# Side-chain requirements of a nanobody against an ABM domain-containing protein

The site on this ABM domain-containing protein posed a problem of mixed chemistry. Its largely helical surface placed histidines and charged side chains among nonpolar ones, so a binder had to cover hydrophobic patches while leaving polar groups with a partner or access to water.

Target sequence: MIESIDEYVIKPEYRARFELTFGPGGAWDHMFSRCEGYRGTTVLRDTETPERFLVVNLWDSVEHRDKALKKHEEALSHVRTDLNAWTESEMYQGVFTVLVKAIVRPRHFGRQSSKERRY

Starting nanobody (VHH) sequence: QVQLVESGGGLVQAGGSLRLSCAASGITVSDASMAWYRQDPGKQRALVARIHFLGTLKYDDSVKGRFTISRDNAKNTVHLQMNSLKPEDTAVYYCNAFSLYTEEHYWGQGTQVTVSS

Predicted structure:
């Protein structure tokens, strides 16, 4: 399982459109939600720097991601053209292997319950 | 059924202006990347201008500063304002829609633009 992480610094006038692109029913969701090995997208906004975002995509493998990117190559090029125009500068991009994912589950009144980190 | 209908072509003298219109039905222009292409005899269609899905504009270098693509969401139309026309702008112009939902291109029938010297 891998995560790709892409950083964006989004101009103020495009922030709402940026968030909609990656939300349910947006262009990103349309391209990838039914692709084999796609597990989801998380959009993070910096709590201290409201223009700074991370887009985190979860895939079963690099092969699954690369196959999906190739399958939707033309649609992706249109979406990336808009994303690049909204971004002040090219920012961090990286692909990482997921080693540990700890999720905290709510439990009724138990003090010795297992914990999983909620994301 | 998606349908694109171009209008506004015709004959104009060099230095003149034309405004092409593309009326869309069966597709919402705000949900697509909309474009104008041109075709010269015996050649493949070439991109002239595009308004991307969320508004980013792209122009062929030969038309920058002279042509303007725009979108009217209320009327579900796309326009190409063609200013300072040159004889080399003579071609058939096609409206194109690329839907991010179907990932398909849709084409109009084309409209002739002829620029006389």
């Amino acid at each position: 399982m891998i995560e790709s992480i892409d950083e964006y610094v989004i101009k103020p006038e495009y922030r709402a459109r940026f968030e909609l692109t990656f939300g349910p029913g947006g262009a990103w969701d349309h391209m990838f939600s039914r692709c084999e090995g796609y597990r989801g997208t998380t959009v993070l906004r910096d709590t201290e720097t409201p223009e700074r975002f991370l887009v985190v995509n979860l895939w079963d493998s690099v092969e699954h991601r690369d196959k999906a990117l190739k399958k939707h190559e033309e649609a992706l090029s249109h979406v990336r053209t808009d994303l690049n125009a909204w971004t002040e500068s090219e920012m961090y991009q990286g692909v990482f292997t997921v080693l540990v994912k700890a999720i905290v589950r709510p439990r009724h009144f138990g003090r010795q319950s297992s914990k999983e980190r909620r994301y | 059924q998606v349908q694109l209908v171009e209008s506004g072509g015709g004959l104009v003298q060099a230095g003149g202006s034309l405004r092409l219109s593309c009326a869309a039905s069966g597709i919402t222009v705000s949900d697509a990347s909309m474009a104008w292409y041109r075709q010269d005899p015996g050649k493949q269609r070439a991109l002239v201008a595009r308004i991307h899905f969320l508004g980013t504009l792209k122009y062929d270098d030969s038309v920058k500063g002279r042509f303007t693509i725009s979108r009217d969401n209320a009327k579900n139309t796309v326009h190409l304002q063609m200013n300072s026309l040159k004889p080399e702008d003579t071609a058939v112009y096609y409206c194109n829609a690329f839907s991010l939902y179907t990932e398909e291109h849709y084409w109009g029938q084309g409209t002739q633009v002829t620029v006389s010297s």

Structures and binding changes alike came from a model's prediction of each variant's interface, and nothing was measured. Each mutant was made from, and compared with, the parent, meaning the best design up to that point. Numbering is sequential along each chain and follows no antibody scheme. Residues belong to the binder unless marked as the target's.

## Around target H78

With R50L installed in CDR2, the nanobody was predicted to be an equivalent binder. Arginine had rested against target H78, and leucine did the same, while H52 gained a hydrogen bond to that histidine. The positive charge therefore seemed dispensable, but the edit was not kept.

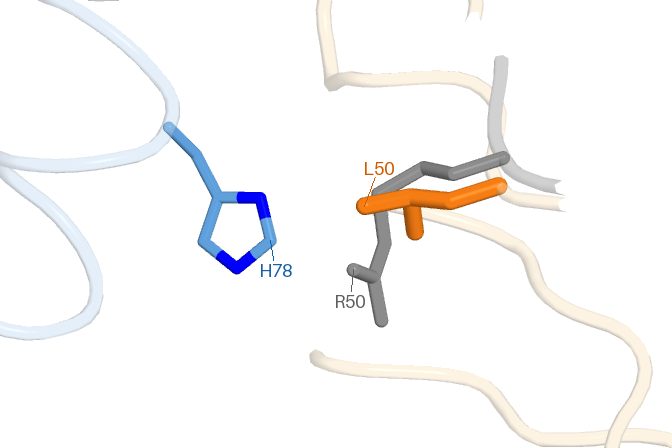
R50L beside target H78, with the old side chain in gray, the new one in orange and the target residue in blue. In every panel, a dashed line is a polar contact in that particular model; the discussion ignores those that don't recur across predictions.

Under F98E, in CDR3, modelled binding was far worse, and the parent was retained. The phenyl ring had lain across target E74, A75 and H78, whereas the mutant could not be placed reliably. Glutamate plausibly removed a broad nonpolar surface and brought a repelling charge near target E74.

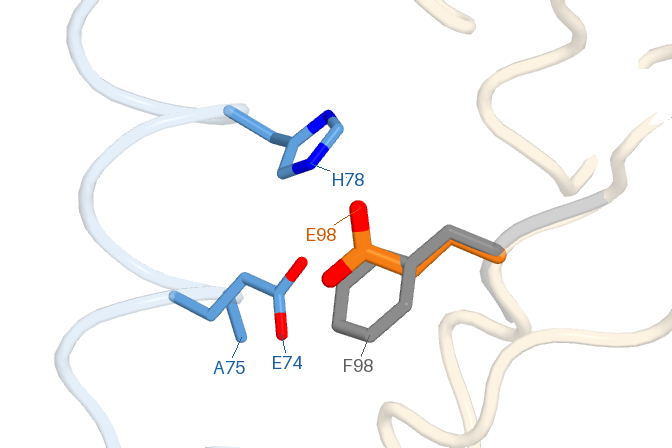
F98E laid onto the parent's pose, with target E74, A75 and H78.

When H52Y was tried in CDR2, binding rose, according to the model. Tyrosine touched target H78 and T81, just as histidine had. Its larger ring may have covered them more fully, although the unchanged partners did not establish this. The mutant became the parent.

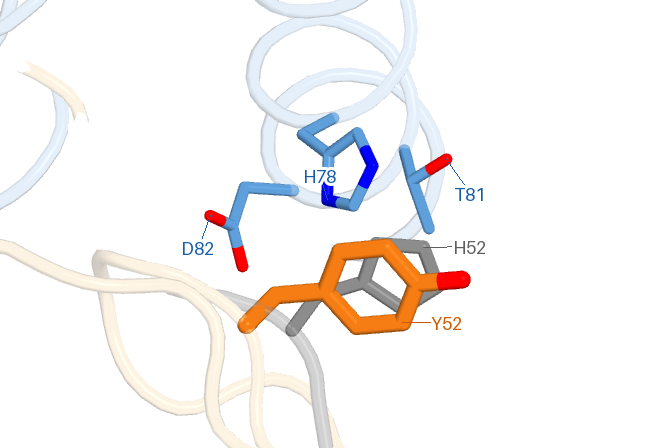
H52Y with target H78, T81 and D82.

## CDR2 and target D82

With T56G, predicted affinity stayed where it was, and threonine was retained. T56 had hydrogen-bonded to target D82 through both backbone and side chain, and had leaned on target D82 and A85. Glycine kept only the backbone bond, which suggested that the side-chain contacts were not essential.

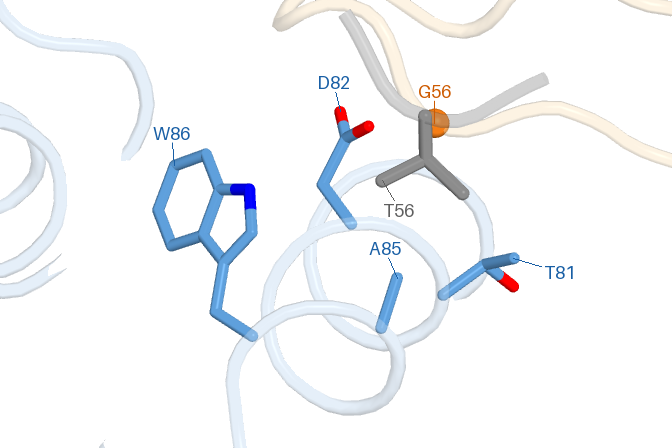
T56G with target T81, D82, A85 and W86.

L54R was predicted to reduce affinity sharply relative to the parent and was discarded. Leucine had nestled against target T21, D82 and W86, with its backbone hydrogen-bonded to target R17 and D82. No dependable arrangement emerged for the mutant. Despite the nearby aspartate, a long cation probably suited neither this partly nonpolar recess nor the charge of target R17.

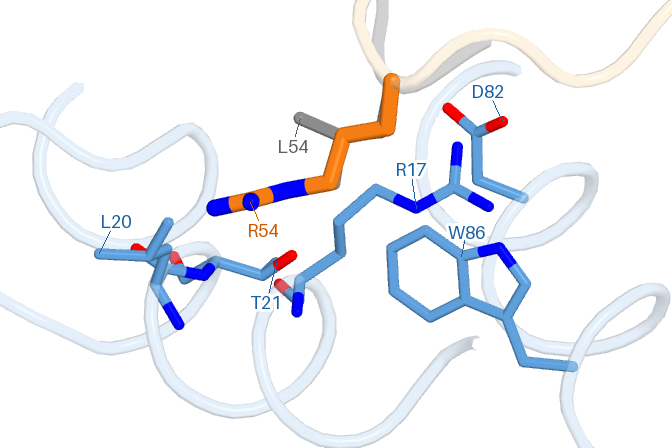
L54R laid onto the parent's pose, with target R17, L20, T21, D82 and W86.

The model flagged T56E as probably looser than the parent, and it was set aside. Glutamate kept the backbone bond to target D82 and touched target T81 and A85, but the side-chain bond disappeared, as did the L54 backbone bond to target R17. New backbone bonds from G55 to target D82, and from L100 and Y101 to target H30, did not compensate. Since glycine had been tolerated, the likelier cause was added bulk or negative charge beside target D82.

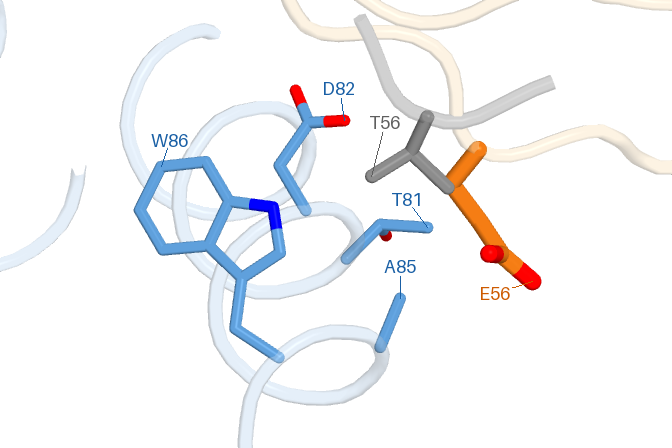
T56E with target T81, D82, A85 and W86.

## CDR3 near target A27 and H30

With L100F in place, the nanobody was expected to bind about as well as the parent. Phenylalanine preserved leucine's contacts with target A27 and H30 and added a backbone hydrogen bond to the latter. The larger side chain evidently fitted without adding much, and it was not adopted.

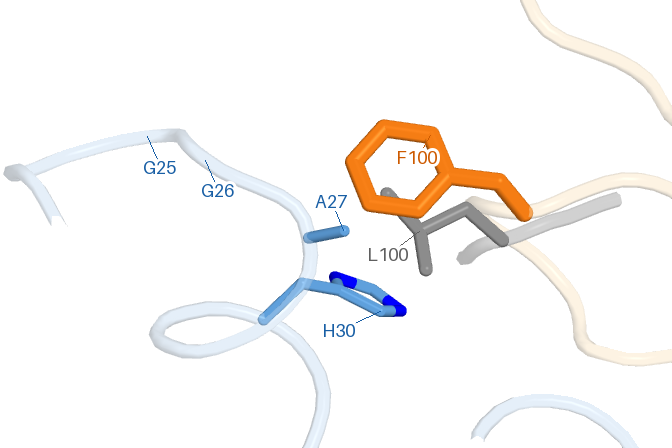
L100F with target G25, G26, A27 and H30.

Under L100I, computed binding was essentially unaffected, so leucine stayed. Isoleucine still reached target A27 but lost touch with target H30. Together with the phenylalanine mutant, this implied that the position accepted hydrophobic side chains of various shapes.

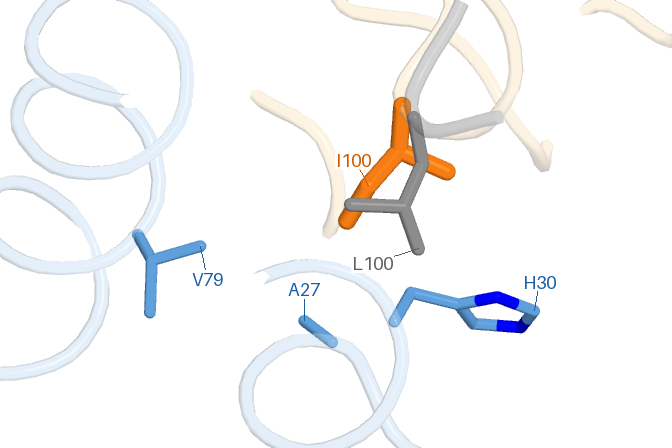
L100I with target A27, H30 and V79.

## CDR2 beside target H78 and T81

When Y52N was tried, modelled binding dropped, and tyrosine was kept. Asparagine hydrogen-bonded to the backbone of target H78 and contacted target T81 and D82. However, the tyrosine's packing against target H78 was gone, as was that of neighboring F53. The order of tyrosine, histidine and asparagine suggested that ring coverage mattered more here than an extra polar bond.

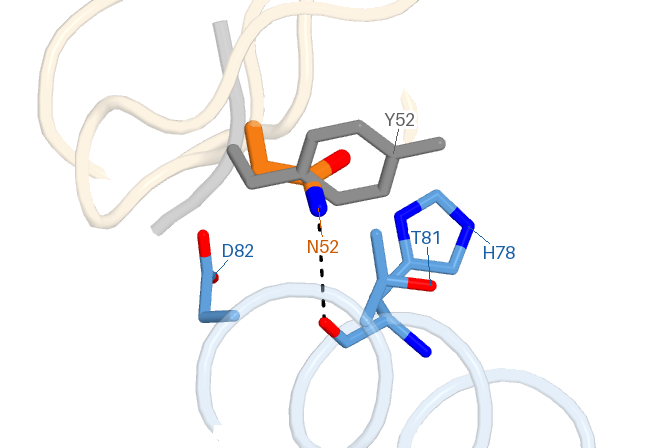
Y52N with target H78, T81 and D82.

## Loop positions outside the contact surface

With T28S, in CDR1, predicted affinity held level. Neither threonine nor serine made a lasting contact with the target, consistent with a conservative exchange away from the interface. The edit was not carried forward.

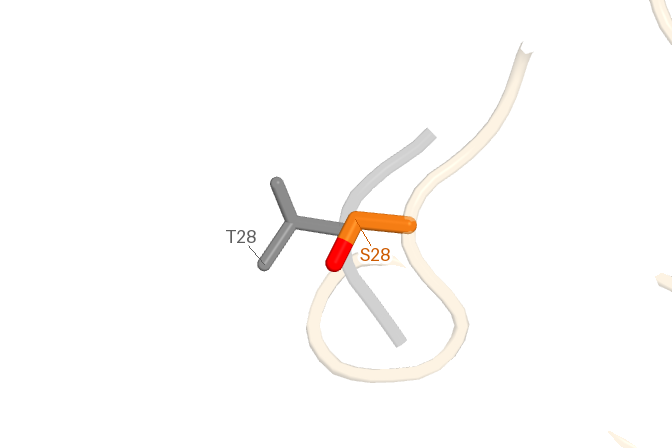
T28S, with no target residue close enough to be drawn.

L57P, in CDR2, was predicted to enhance affinity over the parent. Neither residue engaged the target steadily, but K58 now reached target T81, and L100 gained a backbone bond to target H30. Proline restricts backbone rotation and may have steadied CDR2 in a favorable shape, an indirect effect that the contacts could not confirm. This mutant, carrying H52Y+L57P, became the parent.

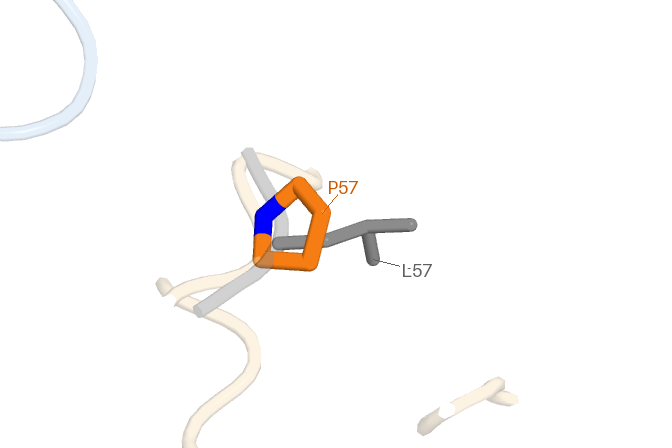
L57P, with no target residue close enough to be drawn.

## The CDR2 tip

F53M was flagged in the predictions as probably looser than the parent and was dropped. In this parent, the ring lay against target A75, H78 and V79; methionine retained only the backbone bond to target D82. Packing also lapsed between L54 and target T21, T56 and target D82, and K58 and target T81, although L100 gained contact with target A75. The rigid ring appeared to seat the loop in a way that flexible methionine could not.

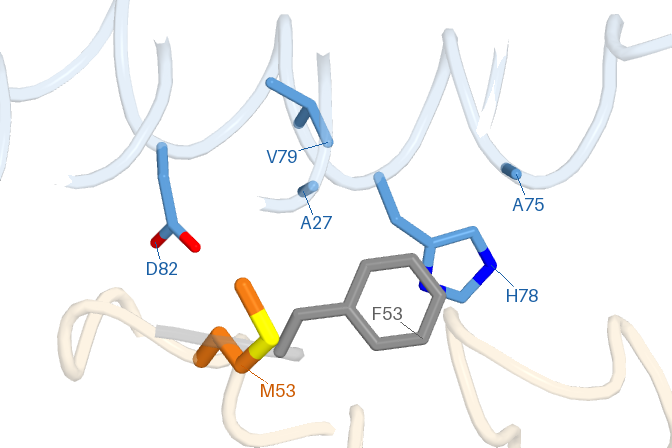
F53M with target A27, A75, H78, V79 and D82.

With T56Y installed, the nanobody was predicted to be an inferior binder, and the parent stood. Like glutamate, tyrosine touched target T81 and A85 and kept the backbone bond to target D82 while losing the side-chain bond. The backbone bonds from L54 to target R17 and from L100 to target H30 were lost, along with the K58 contact with target T81. Both large replacements thus disturbed L54, whereas glycine had not, pointing to size as their shared liability.

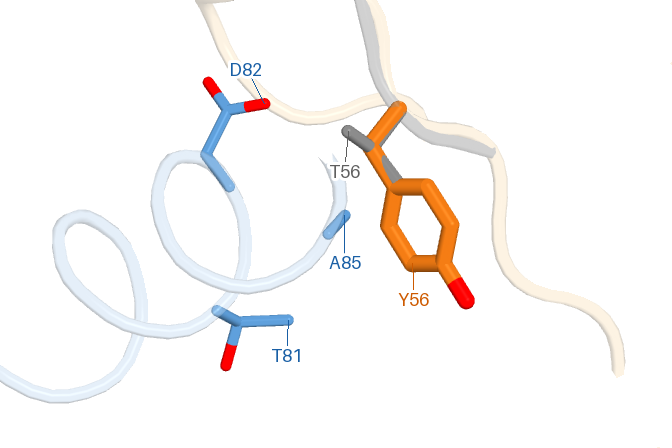
T56Y with target T81, D82 and A85, the parent laid onto the mutant's pose.

Under L54Y, modelled binding was better. Tyrosine preserved the backbone bonds to target R17 and D82 and the packing against target T21, D82 and W86. It also extended to target A27, touching it and hydrogen-bonding to its backbone. Unlike arginine, it offered reach and a polar tip without a charge, which probably suited the recess. The edit joined H52Y+L57P in the new parent.

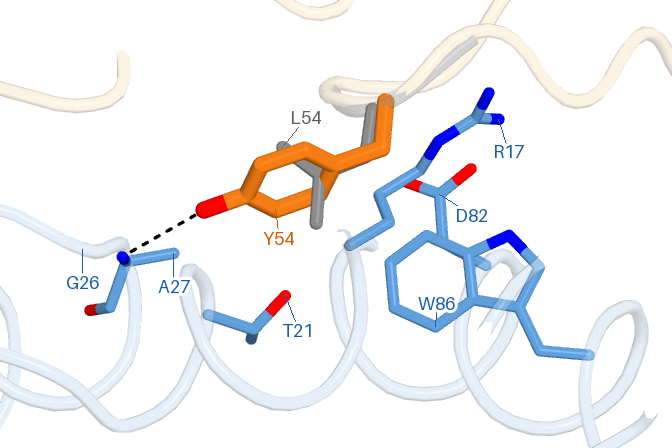
L54Y with target R17, T21, G26, A27, D82 and W86.

## CDR1 and CDR3 at the target's histidines

When S33G was tried in CDR1, binding fell steeply, according to the model, and serine was retained. S33 had both hydrogen-bonded to target H78 and sat snugly against it, whereas glycine only grazed it. Loss of the hydroxyl was the simplest explanation, though greater backbone flexibility may have contributed.

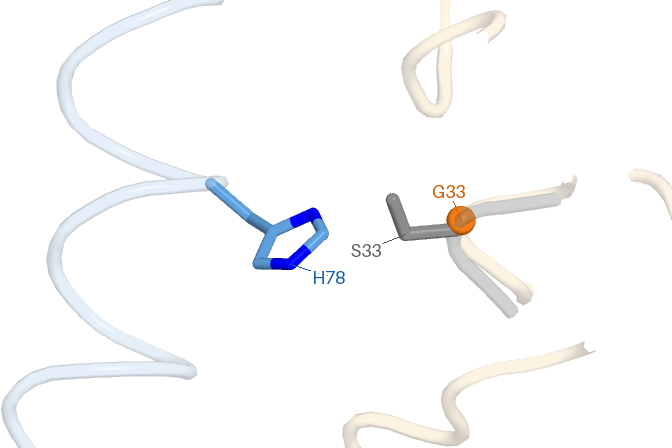
S33G with target H78.

With Y101F, in CDR3, computed affinity remained about the same. Either ring rested on target H30, so the tyrosine hydroxyl appeared to contribute little. The parent was left unchanged.

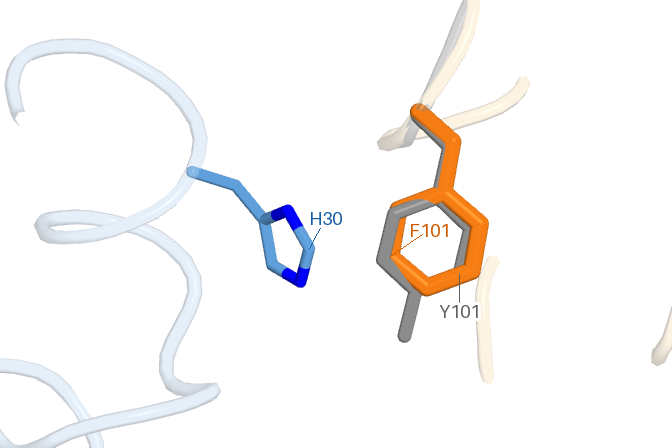
Y101F with target H30.

## The assembled interface

The best design overall carried H52Y+L54Y+L57P, all in CDR2. It was predicted to bind far better than the starting nanobody, and its interface was modelled with confidence.

Final sequence: QVQLVESGGGLVQAGGSLRLSCAASGITVSDASMAWYRQDPGKQRALVARIYFYGTPKYDDSVKGRFTISRDNAKNTVHLQMNSLKPEDTAVYYCNAFSLYTEEHYWGQGTQVTVSS

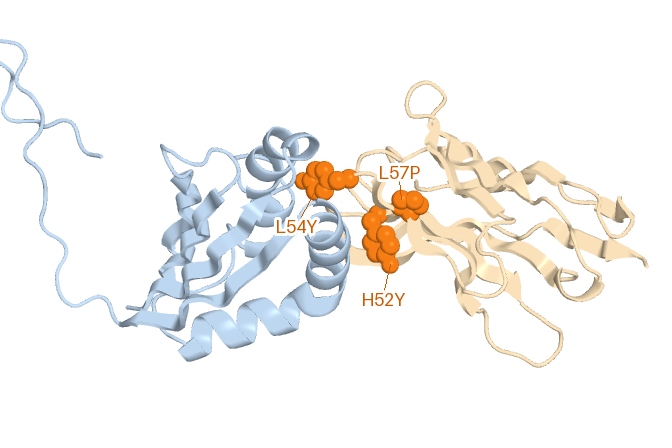
The final complex, with the target in pale blue, the binder in pale orange and the side chains of H52Y+L54Y+L57P as orange spheres.

The predictions favored a binder that surrounded target H78 with a small hydrogen-bonding side chain at position 33 and aromatic rings at 52, 53 and 98. They also favored CDR2 backbone bonds to target D82 and R17, with a large uncharged residue at 54, where tyrosine did best and reached the backbone of target A27. Proline was preferred at 57, apparently for loop shape, and position 56 was best kept small.

There was more latitude at 50, which accepted arginine or leucine, at 100, which accepted several hydrophobic residues, and at 101, which accepted tyrosine or phenylalanine. The predictions argued against arginine at 54, glutamate at 98, bulk at 56, removal of the rings at 52 or 53, and loss of the serine side chain at 33.